Mutating a minibinder against a Plasmodium TLDc domain-containing protein

The target is a TLDc domain-containing protein from Plasmodium, possibly just one domain of it.

Target sequence: MKNTVVRIKAELENVKRLFCDDEYLWIFNIRDSTSSLTRDNIQFRKTDILEIPNSRGTANFMIKWTEYPKYSTINFVNRKNKKKKKKKKGGFFFFFGGGIELIDFFPSNNFIVEDTKGKLYYDVNLSDQNWCDYNEEHEMCVGIYNLEYEVN

Starting binder sequence: NEDDKEFTEDHLEKFLAKAKKLFAGYSEELFEIFKQRFIQIIKNQKEKGKKITIKKARKIFEDLYNFIIENQ

The predicted pose of the binder on its target:
């Protein structure tokens, strides 16, 4: 059983916050907690609900590593962070792995940006660690640069 | 007036040549960063169906240049 934190950090130009909604596509490389078996590029959303066989619980992602009928799971954890300031750096995202270690995180293409004037930008792609655009109404550039991310 | 005309590839070439001269006192690496960001903004605006005037392109250029320099 493992709690995992994905931390993101970036340089911001005229950005109030960078965040993920319920439709954000989470992409990870994972490893079985008890073996050396791995799986690359698994994908799930916070809104994915999978019923765990012979259990009352659900998961956002499930995998069976072997013929043995035990399932390994990942769940998004809605909150654990109480001292956060999200306006300059992005944020923290929490996951609970039942029999799974999250190894690598890959930014997908559906981040959301709110600029300093309140305009929202959807489908923000940070796979290349950089994104920028222009707010015509307020005549300003808006940007996320040098995205860093880690899984702990 | 000229400022209201559409920003073209010929204008982009001239703008990038100006940027290269401005960044010569800093580094080629900063020029490449500017170029990538400037082109990205233009691309994103065009994908939204927005007309880009020379005036808007100049504003984008100035804002982006100032941001990059101020963060050195």
């Amino acid at each position: 059983m493992k709690n995992t934190v994905v931390r993101i950090k970036a340089e911001l130009e005229n950005v109030k916050r960078l965040f993920c909604d319920d439709e954000y596509l989470w992409i990870f490389n994972i490893r079985d907690s008890t073996s050396s078996l791995t799986r690359d590029n698994i994908q799930f959303r916070k809104t994915d609900i999978l019923e765990i066989p012979n259990s009352r619980g659900t998961a956002n992602f499930m995998i069976k590593w072997t013929e043995y009928p035990k399932y390994s799971t990942i769940n998004f954890v809605n909150r654990k962070n109480k001292k956060k300031k999200k306006k300059k750096k992005g944020g923290f995202f929490f996951f609970f792995g039942g029999g799974i270690e999250l190894i690598d995180f890959f930014p997908s293409n559906n981040f959301i940006v709110e600029d300093t004037k309140g305009k929202l930008y959807y489908d923000v792609n940070l796979s290349d660690q950089n994104w920028c655009d222009y707010n015509e109404e307020h005549e300003m550039c808006v940007g996320i640069y040098n995205l860093e991310y880690e899984v702990n | 007036n000229e400022d209201d005309k559409e920003f073209t590839e010929d204008h982009l070439e001239k703008f990038l040549a100006k940027a290269k001269k401005l960044f010569a006192g800093y580094s080629e690496e900063l020029f490449e960063i500017f170029k990538q960001r400037f082109i990205q903004i233009i691309k994103n605006q065009k994908e939204k169906g927005k007309k880009i005037t020379i005036k808007k392109a100049r504003k984008i250029f100035e804002d982006l240049y100032n941001f990059i320099i101020e963060n050195q």

Every structure and outcome here is a computed prediction, and none comes from a binding measurement.

1. The starting design is the first reference. Its Gln40, in helix 2, rests against the target's Cys132. What happens on changing Gln40 to Glu? Result: Predicted binding is essentially unchanged. Glu40 keeps the contact and also touches the target's Trp131. The two side chains have nearly the same shape, which may matter more here than charge.

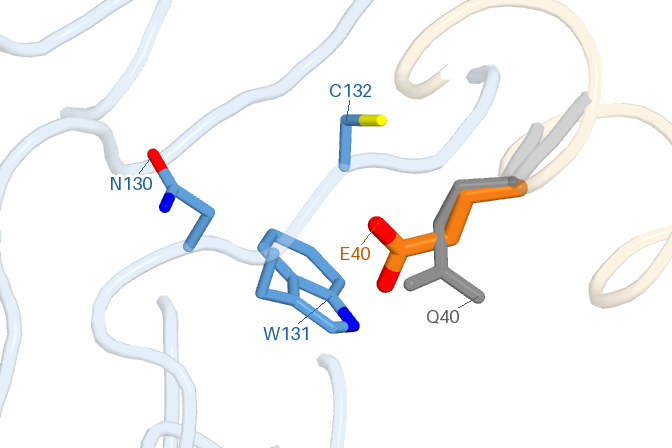
Gln40 to Glu near the target's Asn130, Trp131 and Cys132, with the old side chain gray, the new one orange and target residues blue. Each close-up shows one of several predicted models, with close polar atoms joined by dashes; the text follows the consensus of the predictions, so the two can differ.

2. The binder's Lys59, in helix 3, lies against the target's Glu139. How does mutating Lys59 to Gln affect binding? Result: The mutant is level with the reference by the score. Gln59 hydrogen-bonds to the target's Tyr134 instead, and the binder's Asp63 bonds to the backbone of target Cys141 but nears the like-charged Glu13. These changes may offset one another.

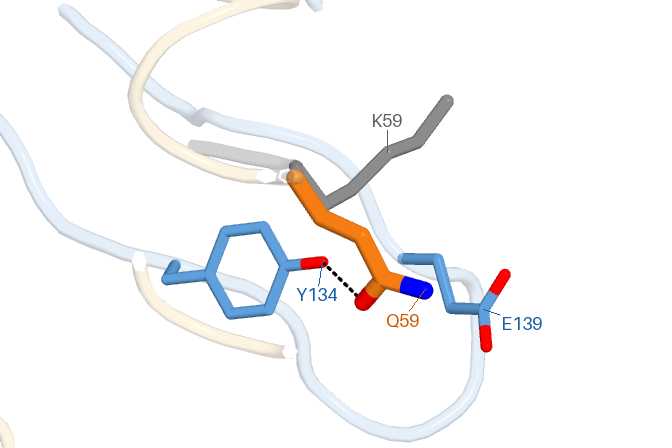
Lys59 to Gln, with the target's Tyr134 and Glu139.

3. Arg37, in the binder's helix 2, packs against the target's Cys132 and Tyr145. What follows from changing Arg37 to Tyr? Result: The mutant is far less likely to bind, by the model, and has no reliable bound position. A rigid ring may be unable to lie where the long, flexible, charged arginine does.

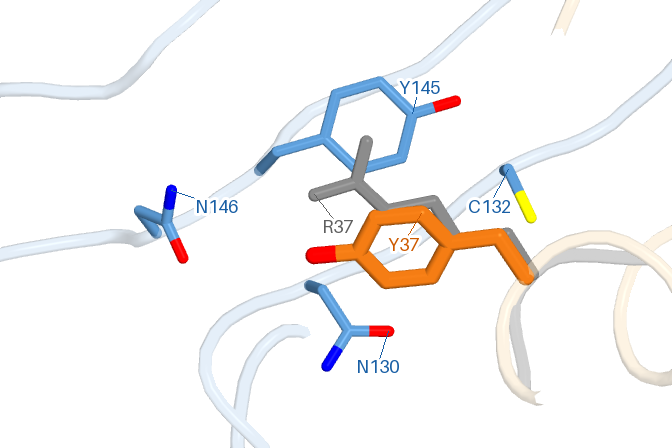
Arg37 to Tyr, with the target's Asn130, Cys132, Tyr145 and Asn146.

4. The binder's Lys50, in a loop, forms a salt bridge with the target's Glu136 and sits near its like-charged Lys119. What does Lys50 to His do? Result: There is no clear predicted gain or loss. His50 only grazes Glu136. Losing the attraction may be balanced by losing the repulsion.

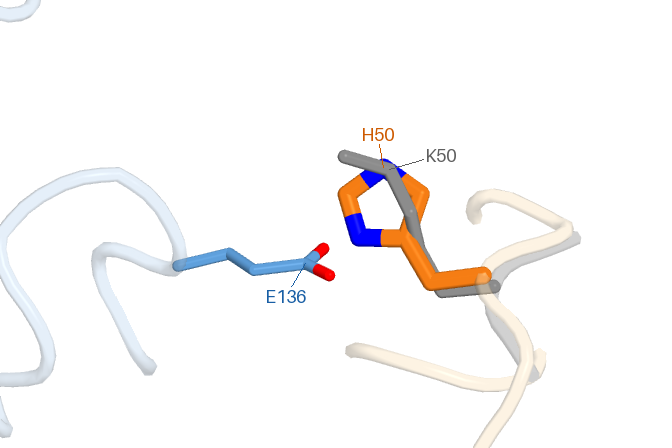
Lys50 to His, with the target's Glu136.

5. Gln45, in the binder's helix 2, hydrogen-bonds to the target's Asp133 and to the backbone of Tyr134, against which it also packs. How does Gln45 to Glu fare? Result: The mutation is predicted to weaken binding, and the complex becomes uncertain. Glutamate lacks the amide that donates hydrogen bonds, and it would probably put a negative charge beside Asp133.

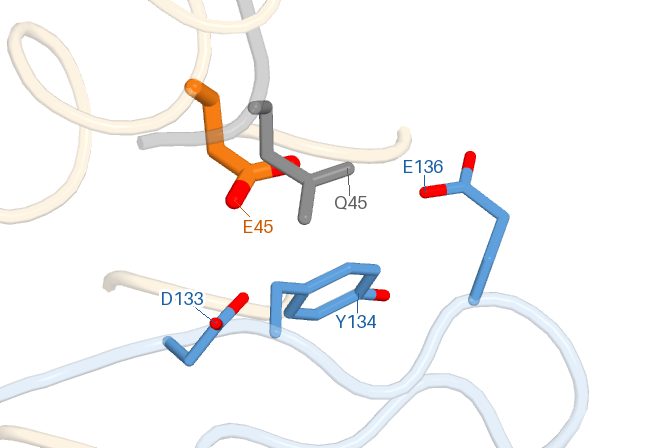
Gln45 to Glu, with the target's Asp133, Tyr134 and Glu136.

6. The binder's Phe67, in helix 3, covers the target's Glu11, Leu12, Glu13 and Tyr145. What is the effect of Phe67 to Trp? Result: The mutant is expected to bind about as well as the reference. Trp67 keeps these contacts except the one with Glu11, so the larger ring seems to fit without adding anything.

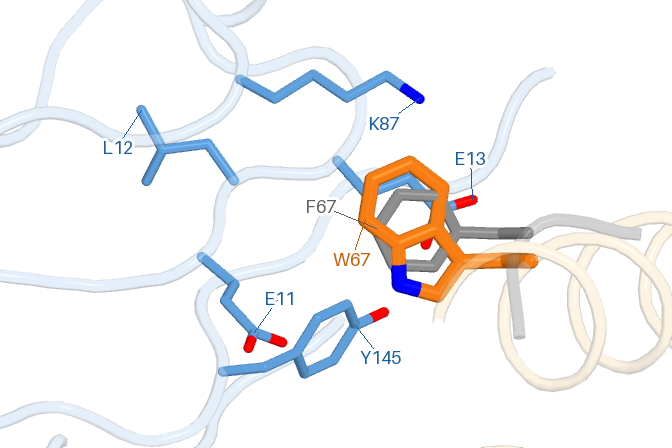
Phe67 to Trp, with the target's Glu11, Leu12, Glu13 and Tyr145.

7. Asn71, near the end of the binder's helix 3, only brushes the target's Glu11. What comes of changing Asn71 to Trp? Result: The predicted loss is large, and the binder cannot be placed with confidence. So faint an original contact does not explain this, though the bulky ring may crowd the edge of the interface.

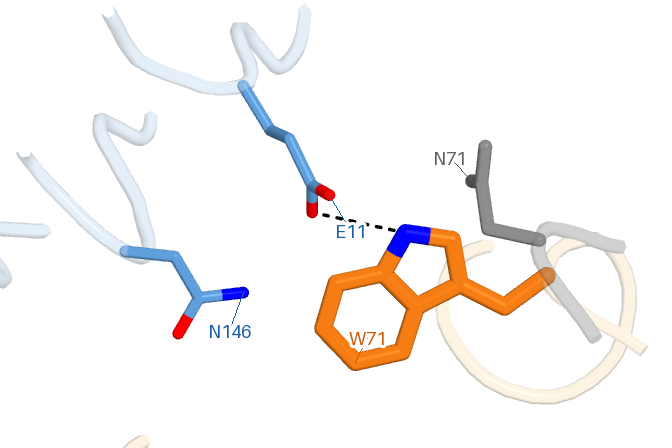
Asn71 to Trp, with the target's Glu11 and Asn146.

8. The binder's Asp63, in helix 3, makes glancing contact with the target's Glu13, Glu139, Met140 and Cys141. How does Asp63 to Gln compare? Result: The mutant is expected to be a much stronger binder and becomes the reference. Gln63 hydrogen-bonds to the backbone of Glu139 and Cys141 and packs against Met140 and Cys141. The binder's Lys59 gains a salt bridge with Glu139 and its Leu64 meets Cys141, although its Gln45 loses the bond to target Asp133. A longer, neutral amide probably reaches the backbone better while removing a negative charge from an acidic patch.

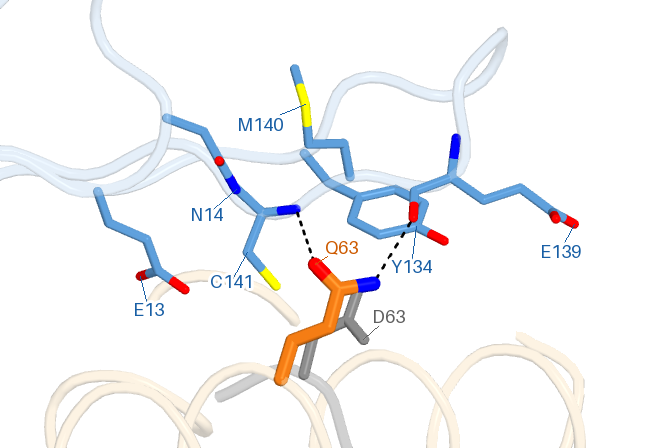
Asp63 to Gln, with the target's Glu13, Glu139, Met140 and Cys141.

9. In the reference, which now carries Gln63, the binder's Arg37 leans on the target's Tyr145. What happens with Arg37 to Thr? Result: The mutant is far inferior by the score, with no dependable binding arrangement. Threonine is probably too short to reach Tyr145, and like tyrosine it lacks arginine's flexibility and charge.

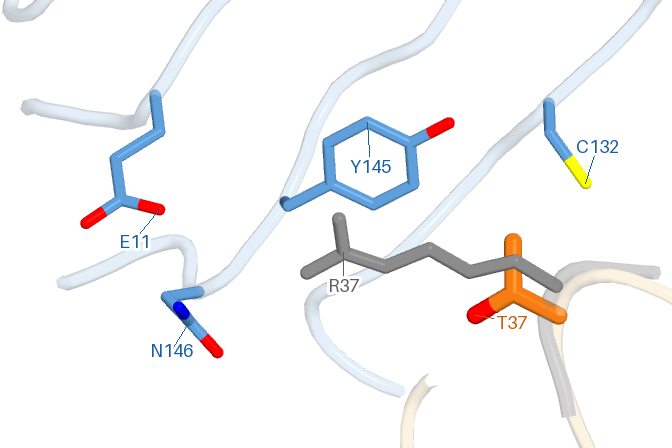
Arg37 to Thr, with the target's Glu11, Cys132, Tyr145 and Asn146.

10. Starting again from the binder's Arg37 and its contact with target Tyr145, what does Arg37 to Met do? Result: It is predicted to weaken binding, though less severely than threonine. Met37 settles on the target's Cys132 instead, and the binder's Ile33 and Gln72 meet Tyr145. The binder's Asn44 loses its backbone hydrogen bond and its Lys59 loses its salt bridge. A flexible chain seems to supply only part of what arginine offers, with its full reach or charged tip perhaps supplying the rest.

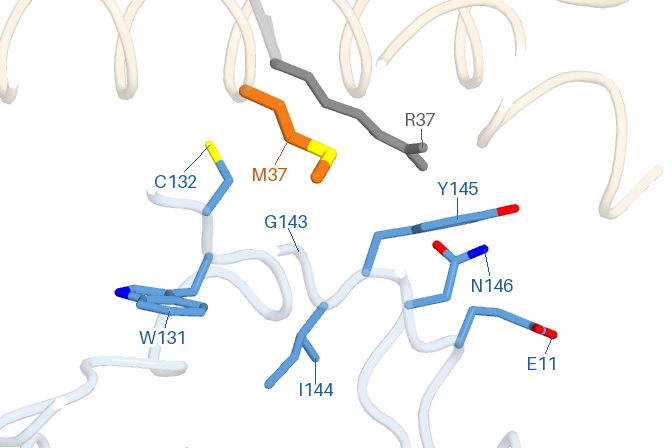
Arg37 to Met, with the target's Glu11, Trp131, Cys132 and Tyr145.

11. Asn44, in the binder's helix 2, hydrogen-bonds to the backbone of the target's Cys132. What is the effect of Asn44 to Tyr? Result: The mutant is less likely to bind, by the model. Tyr44 packs against Cys132 without that bond. The binder's Arg37 and Gln45 gain polar contacts, but its Ile41, Gln45 and Leu64 lose packing. A small amide apparently suits this strand better than a bulky ring.

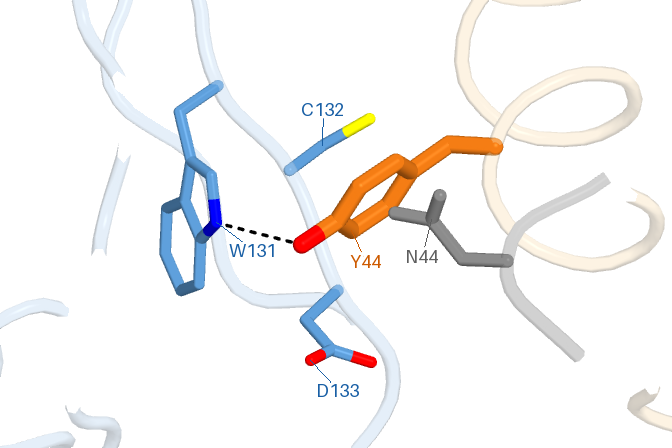
Asn44 to Tyr, with the target's Trp131, Cys132 and Asp133.

12. The binder's Phe67 now rests on the target's Leu12, Glu13 and Tyr145. How does Phe67 to Arg fare? Result: Predicted binding stays about the same. Arg67 forms a salt bridge with the target's Glu11, hydrogen-bonds to the Leu12 backbone and lies against Glu13, but leaves Tyr145. Polar contacts seem able to stand in for aromatic packing on this acidic surface.

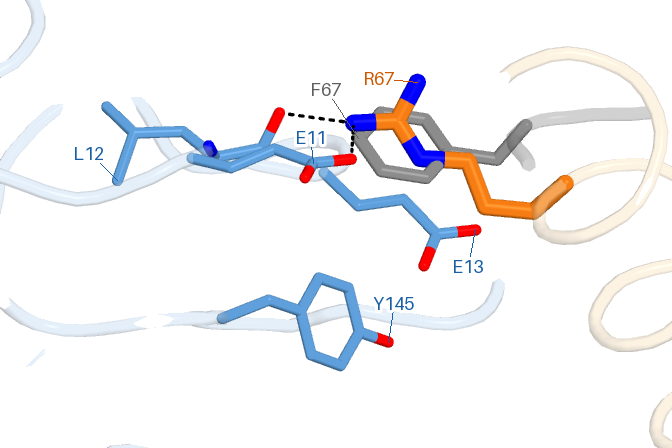
Phe67 to Arg, with the target's Glu11, Leu12, Glu13 and Tyr145.

13. In the current reference, the binder's Gln45 packs against the target's Tyr134. What follows from Gln45 to Asn? Result: This is a predicted loss. Asn45 keeps the amide but is one carbon shorter and hardly reaches Tyr134. Taken with the glutamate mutant, this suggests that the position needs both glutamine's length and its neutral amide.

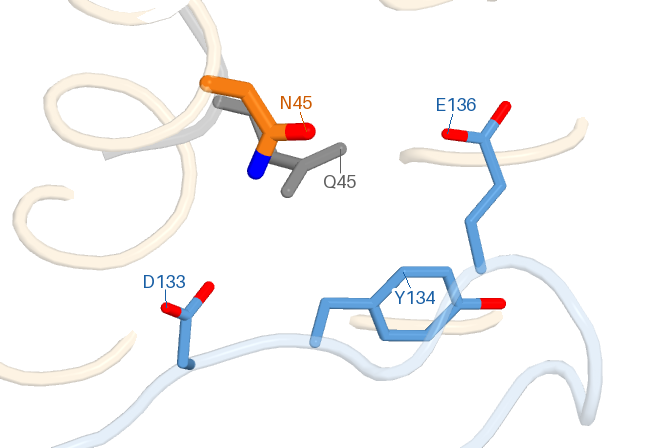
Gln45 to Asn, with the target's Asp133, Tyr134 and Glu136.

14. Ile41, in the binder's helix 2, packs against the target's Cys132, Asp133 and Cys141. What does Ile41 to Thr do? Result: The mutation is predicted to strengthen binding, and this mutant becomes the reference. Thr41 touches only Asp133, but the binder's Gln45 regains hydrogen bonds to Asp133 and the Tyr134 backbone, and its Lys50 packs against target Glu136 again. A smaller, more polar side chain may sit more comfortably beside Asp133 and let neighboring residues engage.

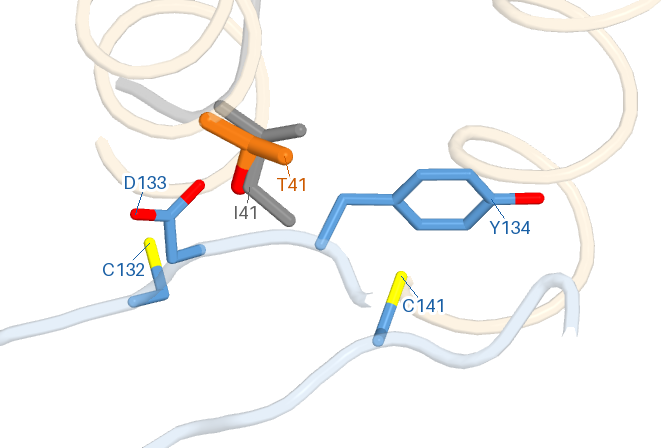
Ile41 to Thr, with the target's Cys132, Asp133, Tyr134 and Cys141.

15. The reference now carries Thr41 and Gln63. Its Asn66, in helix 3, has no lasting contact with the target. How does Asn66 to Glu compare? Result: The two designs are comparable by the score. Glu66 also stays clear of the target, so its charge probably has little to act on.

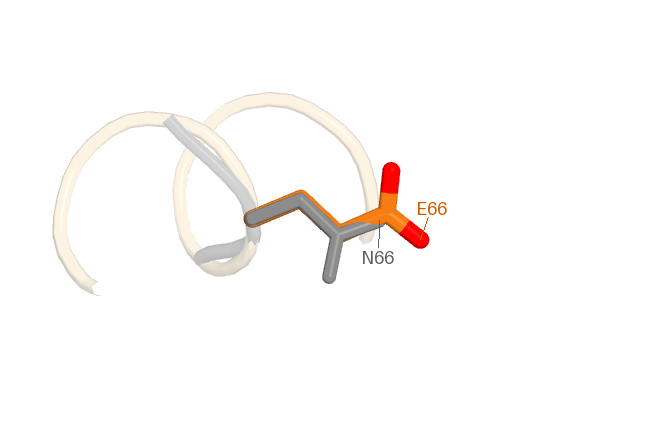
Asn66 to Glu, with no target residue close enough to draw.

16. Ile69, also in the binder's helix 3, does not consistently touch the target. What comes of Ile69 to Val? Result: Expected binding hardly moves. Val69 makes no steady contact either, and although the binder's Gln63 picks up packing against the target's Met140, this brings no evident benefit.

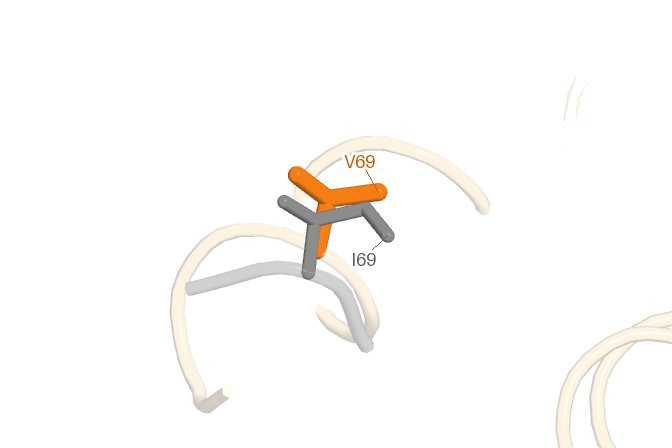
Ile69 to Val, with no target residue within drawing range.

17. The binder's Lys43 belongs to helix 2 but has no regular partner on the target. What happens with Lys43 to Gln? Result: The mutant is about as likely to bind as the reference, by the model. Gln43 finds no partner either, which suggests that the positive charge contributes little to binding.

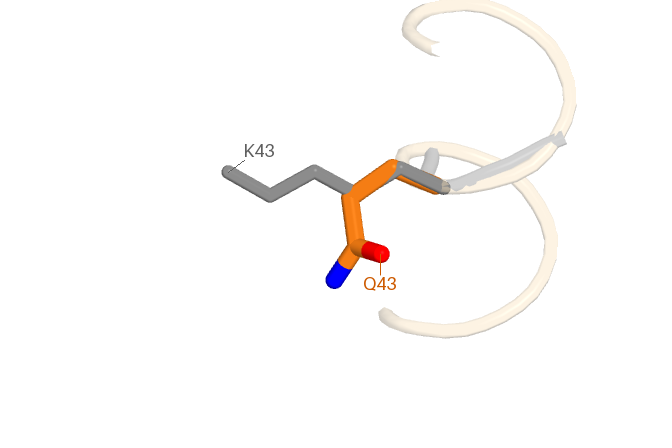
Lys43 to Gln, with no target residue near enough to show.

18. Lys14, in the binder's helix 1, makes no sustained contact with the target. What is the effect of Lys14 to Ala? Result: The mutation is predicted to be neutral. Ala14 likewise stays off the target, consistent with helix 1 supporting the fold while the other helices form the interface.

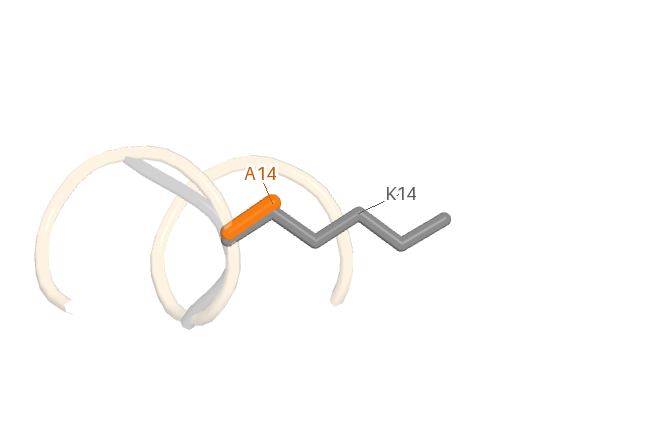
Lys14 to Ala, with no target residue close by.

The best design is the mutant from trial 14, which combines Asp63 to Gln with Ile41 to Thr. It is expected to be a much stronger binder than the starting design, and its interface is predicted with confidence.

Final binder sequence: NEDDKEFTEDHLEKFLAKAKKLFAGYSEELFEIFKQRFIQTIKNQKEKGKKITIKKARKIFEQLYNFIIENQ

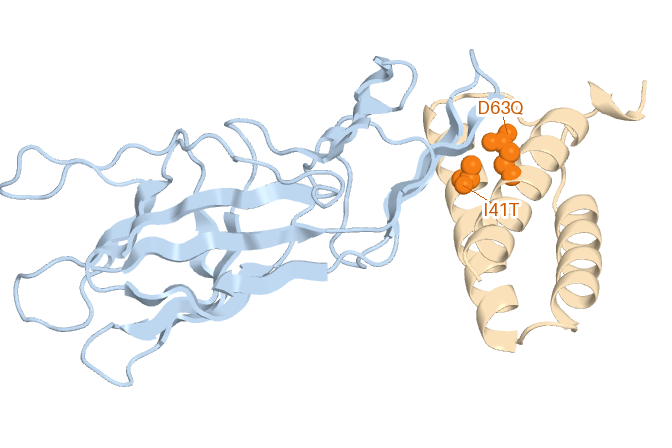
The whole final complex, with the target pale blue, the binder pale orange and the side chains that differ from the start as orange spheres.

The predictions favor a binder that offers neutral amides to the exposed backbone of the target's strands. The binder's Gln63 bonds to the backbone of Glu139 and Cys141, its Gln40 and Asn44 to that of Cys132, and its Gln45 to that of Tyr134 as well as to Asp133. They also favor Arg at binder position 37, against the target's Cys132 and Tyr145, and a small, polar Thr at position 41, beside Asp133.

Around this core, the binder's Ile60 and Leu64 pack against target Cys141, and its lysines 48, 50, 56 and 59 pair with the target's Asp133, Glu136 and Glu139, though Lys50 and Lys59 each seemed replaceable when tested. Binder position 67 accepts Phe, Trp or Arg, position 40 tolerated Glu, and the mutations at 14, 43, 66 and 69 made little predicted difference.

The predictions argue against Glu at binder position 45 or Asp at 63, both close to acidic target residues. They also disfavor shortening Gln45, replacing Arg37 with Tyr, Thr or Met, and placing bulky aromatic rings at positions 44 or 71.